# Redesigning an antibody Fv against a DUF4440 protein

A loop proline, ringed by heavy-chain side chains in the starting model, marked the binding site on this DUF4440 domain-containing protein from Hyphomonadaceae. All structures and outcomes were computed, with each predicted complex judged at its interface, and none was measured.

Target: MPDFSDIWDIEKQLWTGPAEEYDRLMAPHCVMVFPLPAGILKREKIIETVKLAPRWDHVEFDSETAVQSGEGTVTLAYVGRCLKDHDTYEAYCSSTYVKSDKGWQIVQHQQTPA

Starting Fv: VH: QVQLVQSGAEVKKPGSSVKVSCKASGGTLKIYYVSWVRQAPGQGLEWMGWIVSLFGTTNYAQKFQGRVIITADESSNTAYMELNSLKSEDTAVYYCAKIPPPRASFRLKTVSFDSLIWGQGTMVTVSS VL: DIVLTQTPLSLPVSLGDQASISCRSSQSLLHSNGNTYLHWYLQKPGQSPKLLIYKVSYRASGVPDRFSGSGSGTDFTLKISRVEAEDLGVYFCSQVDSSPRLTFGAGTKLELK

Predicted structure:
């Protein structure tokens, strides 16, 4: 069975890494859905938000599931548990990746707070 | 550290509107909640609503829903509060304040009020 | 909306007295992450409110250790072990919910007898 470990590594990088990784790892037509106040964001606003916000120090994934649709599309589902200083955050998450000549790039992400 | 400077005092007639500005220096307001709180003479603090200018998202206290409009201009790093259909009981000092970024919706800092910044206040007097 | 009820509304003291101010919430302020976002402010005449205590018991920068906060769930207390002249003014409790919406207590005026 494919393990998709390279895609899971990208997912972690998008949680904790700097805004420059979003520019590389995000497809041109990406949409992400966050709880308010952010809501539905597209590529430019996603990058601006990541630049302005501090990154999570740590993220753990639980209940990881990956589903492949055809040869070039993988959807991840998981519970994300994040830590920054003394605060925690937990959400049910999904992300969709497509394969291009640049590798796997994210096209969709959604968080549903637990 | 961000500093918040508000527009000057205003005297208004009943039925009119007022728009108070809150300009930040020393940092951006974009990702932060900019909240508006008022205090009538001799009274307590009353929260009116907030905006996160990066997203244009607002939230209003039920008491002010329909009368208050909170906006922001990202290019000037300025937030605004407009209160319509003024009544004498709207006489108050109006404050803007930066509150911590949205909790946990995102990759944002958790709530910490040790960095909370208040503007100096704007007196709005409503009299005939 | 969450309602915060402060008692007393007026607290006459002599300098050097211990003072105690209560704030009661209409519902629990305990979040699932274990934090409670209940804060205390002091407002002196003609000034903006200044943060005194955040998250129940943490003193803001520069706040003397004669100020302490305690409580959990719905019941919270601010104590001043020895009141000084600079402590006179109006004390407010506040809370921030998950939205975040802010709520303030009506205030407690700490004043000389």
């Amino acid at each position: 069975m494919p393990d998709f470990s390279d895609i899971w590594d990208i997912e972690k990088q998008l949680w904790t890494g700097p805004a420059e990784e979003y520019d590389r790892l995000m497809a041109p037509h990406c949409v992400m859905v966050f709880p308010l106040p952010a809501g539905i964001l597209k590529r430019e606003k996603i990058i601006e938000t990541v630049k302005l916000a501090p990154r999570w120090d740590h993220v753990e994934f639980d209940s990881e599931t990956a589903v492949q649709s055809g040869e070039g599309t993988v959807t991840l589902a998981y519970v994300g548990r994040c830590l920054k200083d003394h605060d925690t955050y937990e959400a049910y998450c999904s992300s969709t990746y497509v394969k291009s000549d640049k590798g796997w790039q994210i096209v969709q992400h959604q968080q549903t707070p637990a | 550290q961000v500093q918040l400077v508000q527009s000057g005092a205003e005297v208004k007639k009943p039925g009119s509107s007022v728009k108070v500005s809150c300009k930040a220096s020393g940092g951006t307001l974009k990702i932060y909640y900019v909240s508006w709180v008022r205090q009538a003479p001799g009274q307590g603090l009353e929260w009116m609503g907030w905006i996160v200018s990066l997203f244009g998202t607002t939230n209003y206290a039920q008491k002010f829903q329909g009368r208050v409009i909170i906006t922001a201009d990202e290019s000037s790093n300025t937030a605004y509060m407009e209160l319509n259909s003024l009544k004498s009981e709207d006489t108050a000092v109006y404050y803007c304040a930066k509150i911590p970024p949205p909790r946990a919706s995102f990759r944002l800092k958790t709530v910490s009020f040790d960095s909370l910044i208040w503007g100096q206040g704007t007196m709005v007097t409503v009299s005939s | 909306d969450i309602v915060l009820t402060q008692t007393p509304l007026s607290l006459p003291v002599s300098l050097g007295d211990q003072a105690s101010i209560s704030c009661r919430s209409s519902q629990s302020l305990l979040h699932s992450n274990g934090n409670t976002y209940l804060h205390w402010y002091l407002q002196k005449p003609g000034q903006s409110p200044k943060l005194l205590i955040y998250k129940v018991s943490y003193r803001a920068s520069g706040v003397p250790d004669r100020f302490s906060g305690s409580g959990s769930g719905t019941d919270f207390t601010l104590k001043i072990s020895r009141v000084e002249a600079e402590d006179l003014g109006v004390y407010f409790c506040s809370q921030v919910d998950s939205s975040p919406r802010l709520t303030f207590g009506a205030g407690t005026k700490l004043e000389l007898k």

Binder residues carry H: (heavy) or L: (light), and unprefixed residues belong to the target. Numbering runs sequentially along each chain. Each variant was made from, and compared with, the best design so far, called the baseline.

At the start, CDR-H1 and CDR-H2 surrounded that proline, P37, and touched the helix running through K45, E48 and T49. CDR-H3 reached toward F34 and the A53–W56 loop.

## Variant 1

H:W50T/H:F106L/L:Y37R/L:K55R ranked far worse. H:W50 in CDR-H2 had rested on P37, while H:F106 in CDR-H3 had touched F34 and made a backbone hydrogen bond to W56. Both light-chain positions had only grazed D87. The variant could not be placed reliably, so its contacts gave no explanation.

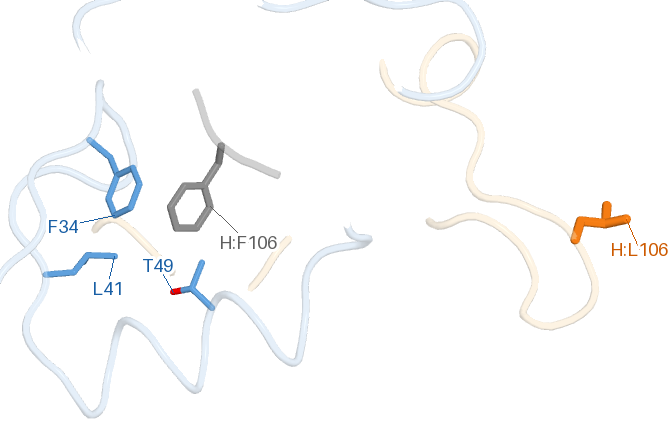
H:F106L overlaid on the earlier pose near F34, L41 and T49, with the old side chain gray, the new one orange and target residues blue. The close-ups each come from a single predicted structure, whose polar contacts are dashed; the discussion ignores those that don't recur across predictions.

## Variant 2

With H:F55N/H:R107H, computed binding went down sharply. H:F55 in CDR-H2 had covered P37, A38, L41, K45 and T49, and H:R107 in CDR-H3 had lain against V50 and R55. The new pose was uncertain, but a small polar asparagine plausibly made a poor cover for that largely nonpolar patch.

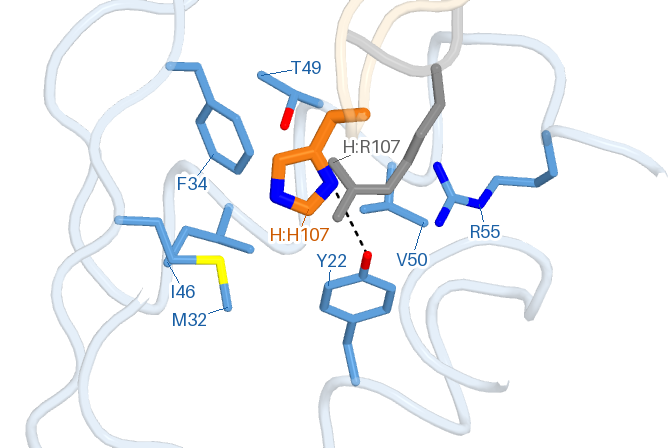
H:R107H with Y22, F34, V50 and R55.

## Variant 3

Predicted affinity decreased greatly for H:W50I/H:F55N/H:A104W/H:F106Y, which also lacked a dependable pose. It removed two aromatic rings from P37 and enlarged the CDR-H3 residues beside Y89 and F34. Every variant so far had stripped a ring from P37, a suggestive pattern, although none did so in isolation.

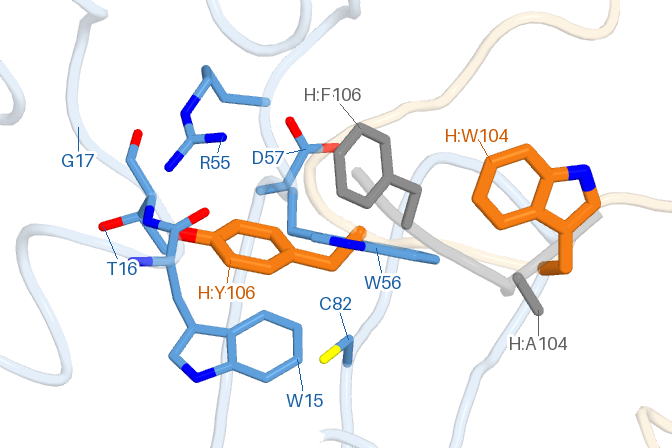
H:F106Y/H:A104W overlaid on the earlier pose near W15, R55 and W56.

## Variant 4

H:F55Y/H:T57D ranked much worse. The tyrosine stayed on P37, A38 and L41 and gained a hydrogen bond to T49. Nearby in CDR-H2, H:T57 had hydrogen-bonded to the P37 backbone, whereas aspartate only brushed that residue. H:W50 also left P37. A carboxylate cannot donate a hydrogen bond to a carbonyl, making the aspartate the likelier problem.

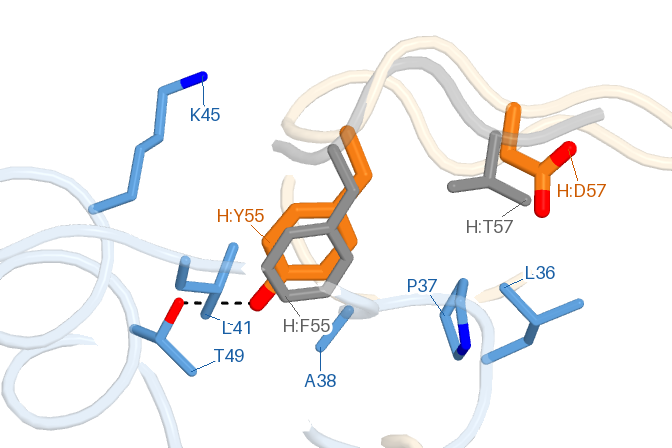
H:F55Y/H:T57D with P37, A38, L41 and T49.

## Variant 5

H:L108V/H:T110D left computed binding essentially unchanged, and the baseline stayed. In CDR-H3, the valine traded contact with A53 for P54 and formed backbone hydrogen bonds with P54 and R55. The aspartate replaced a threonine that had skimmed D87, and put its negative charge near D85. These effects may have cancelled.

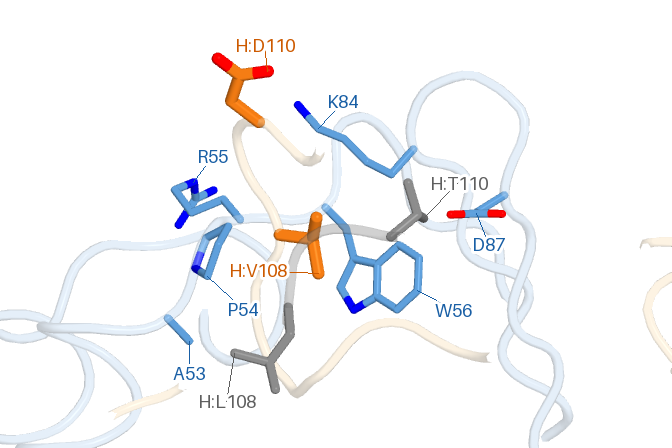
H:L108V/H:T110D with A53, P54, R55 and D87.

## Variant 6

Predicted affinity increased with H:F55Y/H:R107L, which became the baseline. H:R107 had held a positive charge close to R55. Leucine removed it, nestled among Y22, F34, I46, T49 and V50, and made a backbone hydrogen bond to R55. H:Y55 again bonded to T49.

Because the tyrosine had also appeared in variant 4, the better match between leucine and this hydrophobic pocket seemed the likelier source of the gain, though neither substitution was tested alone.

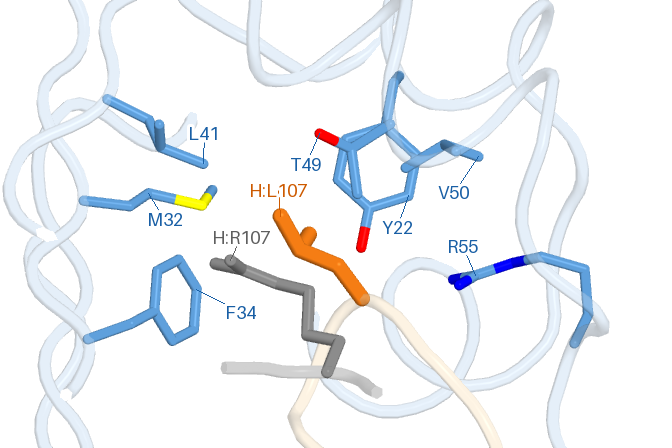
H:R107L with Y22, F34, V50 and R55, the old binder overlaid on the new pose.

## Variant 7

Computed binding went down for H:L54M/H:K109Q/L:Y54L/L:Y58F. In CDR-H2, methionine kept the leucine's helix contacts and added packing on K45. In CDR-H3, glutamine lost the lysine's contact with R55 and its backbone hydrogen bond with P54. The light-chain tyrosines, in the framework and CDR-L2, had touched H86, and neither replacement did so steadily. Several small losses may have added up.

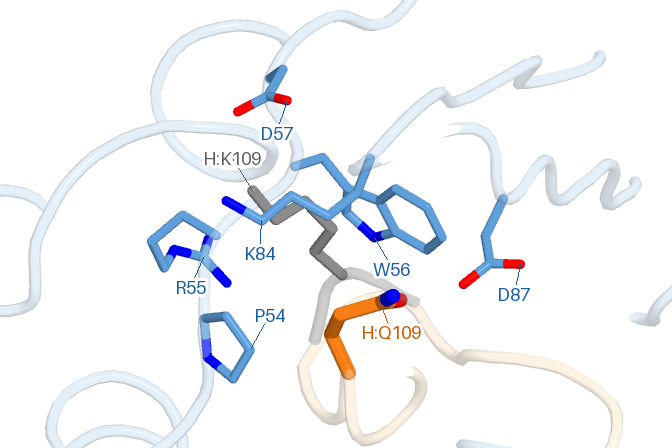
H:K109Q with P54, R55, W56 and K84.

## Variant 8

H:F106L/H:T110P ranked better and was carried forward. In the baseline, H:F106 occupied a pocket lined by E11, L14, W15, Y22, M32, F34, H109 and Q111. Leucine touched less of it, keeping L14, W15, M32 and H109, and its backbone bonded to R55 instead of Q111. The proline moved position 110 from K84 and D87 onto W56.

An easier fit or a stiffer CDR-H3 could have explained the gain. H:F106L had also been in variant 1, but with different partners and a different baseline.

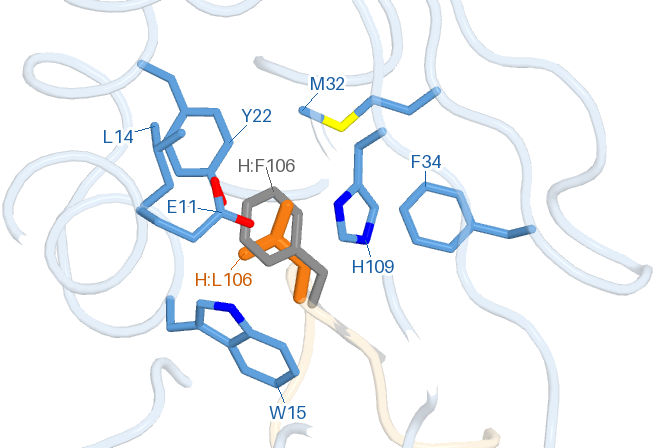
H:F106L with L14, W15, M32 and H109.

## Variant 9

H:K109P/H:V111L/H:F113W/L:P100A sent computed binding up and set a new baseline. Proline gave up the lysine's backbone hydrogen bond with P54 but still lay along P54, R55 and W56, and now reached K84. H:L111 touched P54, where valine had made no lasting contact. Neither H:113 in CDR-H3 nor L:100 in CDR-L3 steadily touched the target, before or after.

Framework residue H:E74 also gained a salt bridge with K45. Adjacent prolines may have helped hold CDR-H3 in shape, but no single substitution could be credited.

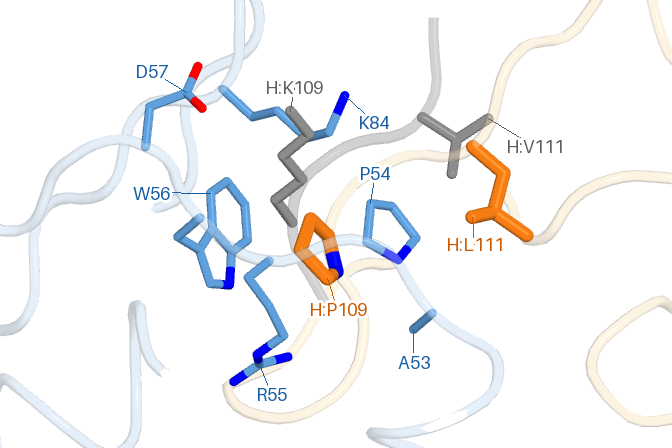
H:K109P/H:V111L with P54, R55, W56 and K84.

## Variant 10

A large decrease in predicted affinity followed H:L54F/H:P109V. Phenylalanine kept K45 and E48 but lost T49, and the H:E74 salt bridge disappeared. Valine retained only W56 from the proline's contacts. The binder appeared to have loosened at both the helix and the following loop.

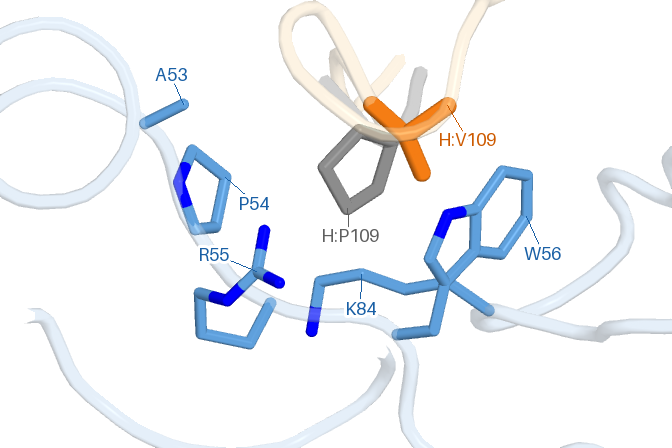
H:P109V with P54, R55, W56 and K84.

## Variant 11

H:L106M/H:L107G ranked far below the baseline. Glycine left the pocket around Y22, I46 and V50 unfilled, making just a backbone hydrogen bond to W56. The methionine lay on P37 and A38, away from the W15 pocket, and H:S105 lost F34. Removing one hydrophobic anchor may have dislodged the tip of CDR-H3.

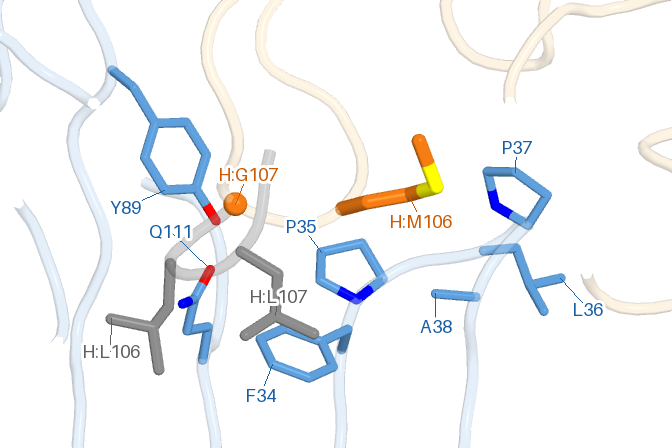
H:L106M/H:L107G with F34, P37 and A38, the old binder overlaid on the new pose.

## Variant 12

For H:R103S/H:L106M/H:L108V/H:P109N, all in CDR-H3, predicted affinity decreased. With H:L107 present, methionine stayed in the W15 pocket, exchanging F34 for Y22. Serine lost a faint contact with P35, valine settled on A53, and asparagine kept the proline's contacts while bonding to the R55 backbone. The contacts did not account for the decline, though losing proline's rigidity might have.

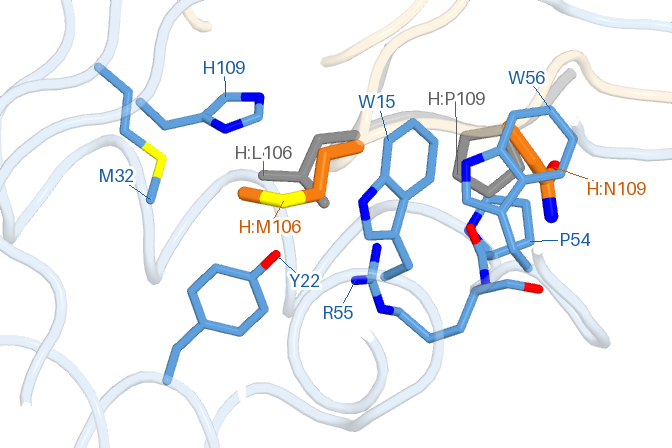
H:L106M/H:P109N with W15, Y22, R55 and W56.

## Variant 13

H:L106K/H:L108G/H:P109R/H:P110Y ranked worse. Lysine formed a salt bridge with E11 but lost M32 and F34. Glycine, like the leucine before it, hardly touched the target. Arginine added hydrogen bonds to the P54 and R55 backbones while bringing positive charge near K84, and tyrosine bonded to the T88 backbone. The new polar bonds perhaps could not repay a charge in a hydrophobic pocket and a more flexible loop.

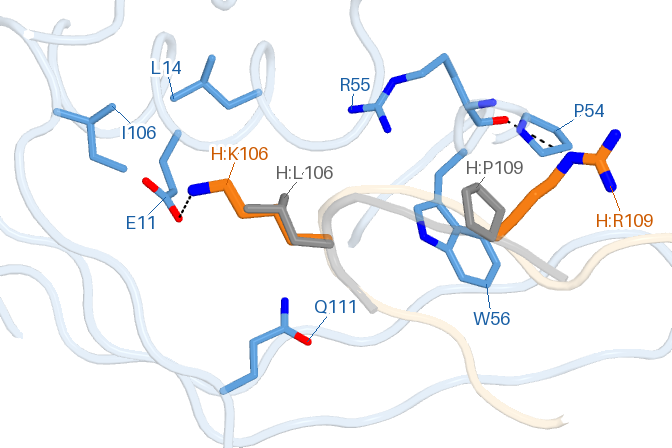
H:L106K/H:P109R with E11, L14, P54 and R55.

## Variant 14

Computed binding went down steeply with H:L106M/H:P109Y. Both new residues touched the same target residues as their predecessors, so the contacts left the result unexplained. Greater loop flexibility or a poorer fit of the side chains remained possible causes.

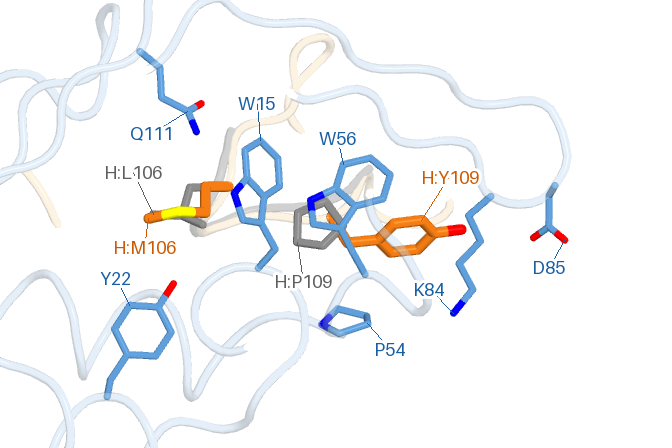
H:L106M/H:P109Y with W15, P54, W56 and K84.

## Variant 15

H:L107G/H:P110L decreased predicted affinity markedly. Glycine again vacated the Y22 pocket, and H:S105 lost both F34 and its hydrogen bond to W56. Leucine at 110 lost W56 and only skimmed D87. The resemblance to variant 11 supported H:L107 as an anchor for its neighbours.

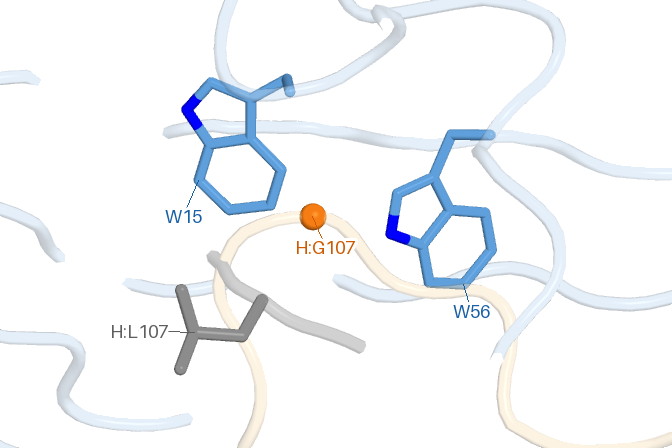
H:L107G with W15 and W56, the old binder overlaid on the new pose.

## Variant 16

H:T28L/H:I31F/H:R103M/H:S105F ranked far worse. In CDR-H1, position 28 still just grazed L52, while H:F31 extended from L52 to T49 and A53. In CDR-H3, H:M103 lay on P35 and P113, and H:F105 added A38 to the serine's contacts. More packing did not explain the drop, although the larger rings may have crowded the interface.

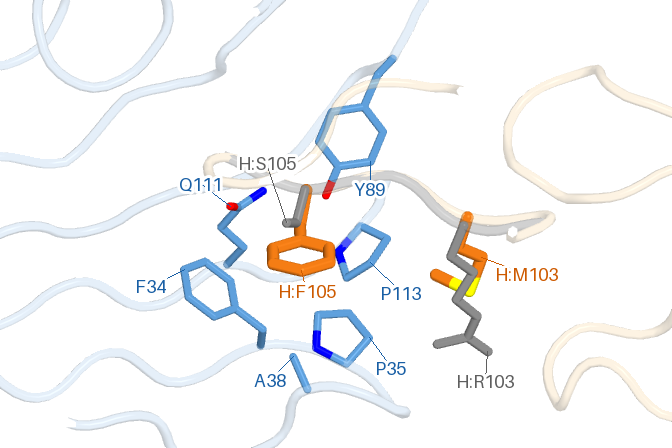
H:S105F/H:R103M with F34, P35, A38 and P113.

## What the predictions favored

Variant 9 was the best design, ranking far better than the start with a confidently predicted interface. It carried H:F55Y/H:F106L/H:R107L/H:K109P/H:T110P/H:V111L/H:F113W/L:P100A.

Final Fv: VH: QVQLVQSGAEVKKPGSSVKVSCKASGGTLKIYYVSWVRQAPGQGLEWMGWIVSLYGTTNYAQKFQGRVIITADESSNTAYMELNSLKSEDTAVYYCAKIPPPRASLLLPPLSWDSLIWGQGTMVTVSS VL: DIVLTQTPLSLPVSLGDQASISCRSSQSLLHSNGNTYLHWYLQKPGQSPKLLIYKVSYRASGVPDRFSGSGSGTDFTLKISRVEAEDLGVYFCSQVDSSARLTFGAGTKLELK

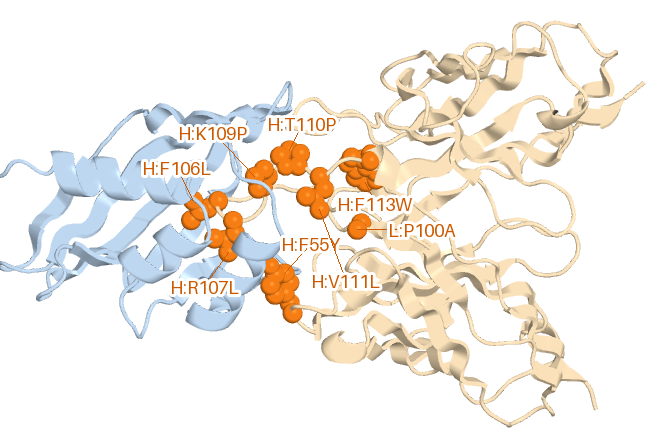
The final complex, with the target pale blue, the binder pale orange and side chains that differ from the start as orange spheres.

Substitutions were always made in groups, so preferences at single positions remained inferences. The predictions favored leucines at H:106 and H:107, filling the hydrophobic pockets around W15/M32 and Y22/I46/V50 while their backbones bonded to R55. They favored prolines at H:109 and H:110 against W56, with H:L111 on P54.

Around P37, the favored arrangement kept aromatic rings at H:50 and H:55 and a hydrogen-bonding threonine at H:57. H:L54 lay on the helix, and salt bridges joined H:K30 to E48, H:E74 to K45 and L:K55 to D87.

The changes to avoid, by these predictions, were glycine at H:107, charge in either pocket, loss of the rings or threonine around P37, and replacement of the paired prolines. Extra bulk or extra hydrogen bonds did not reliably raise computed binding.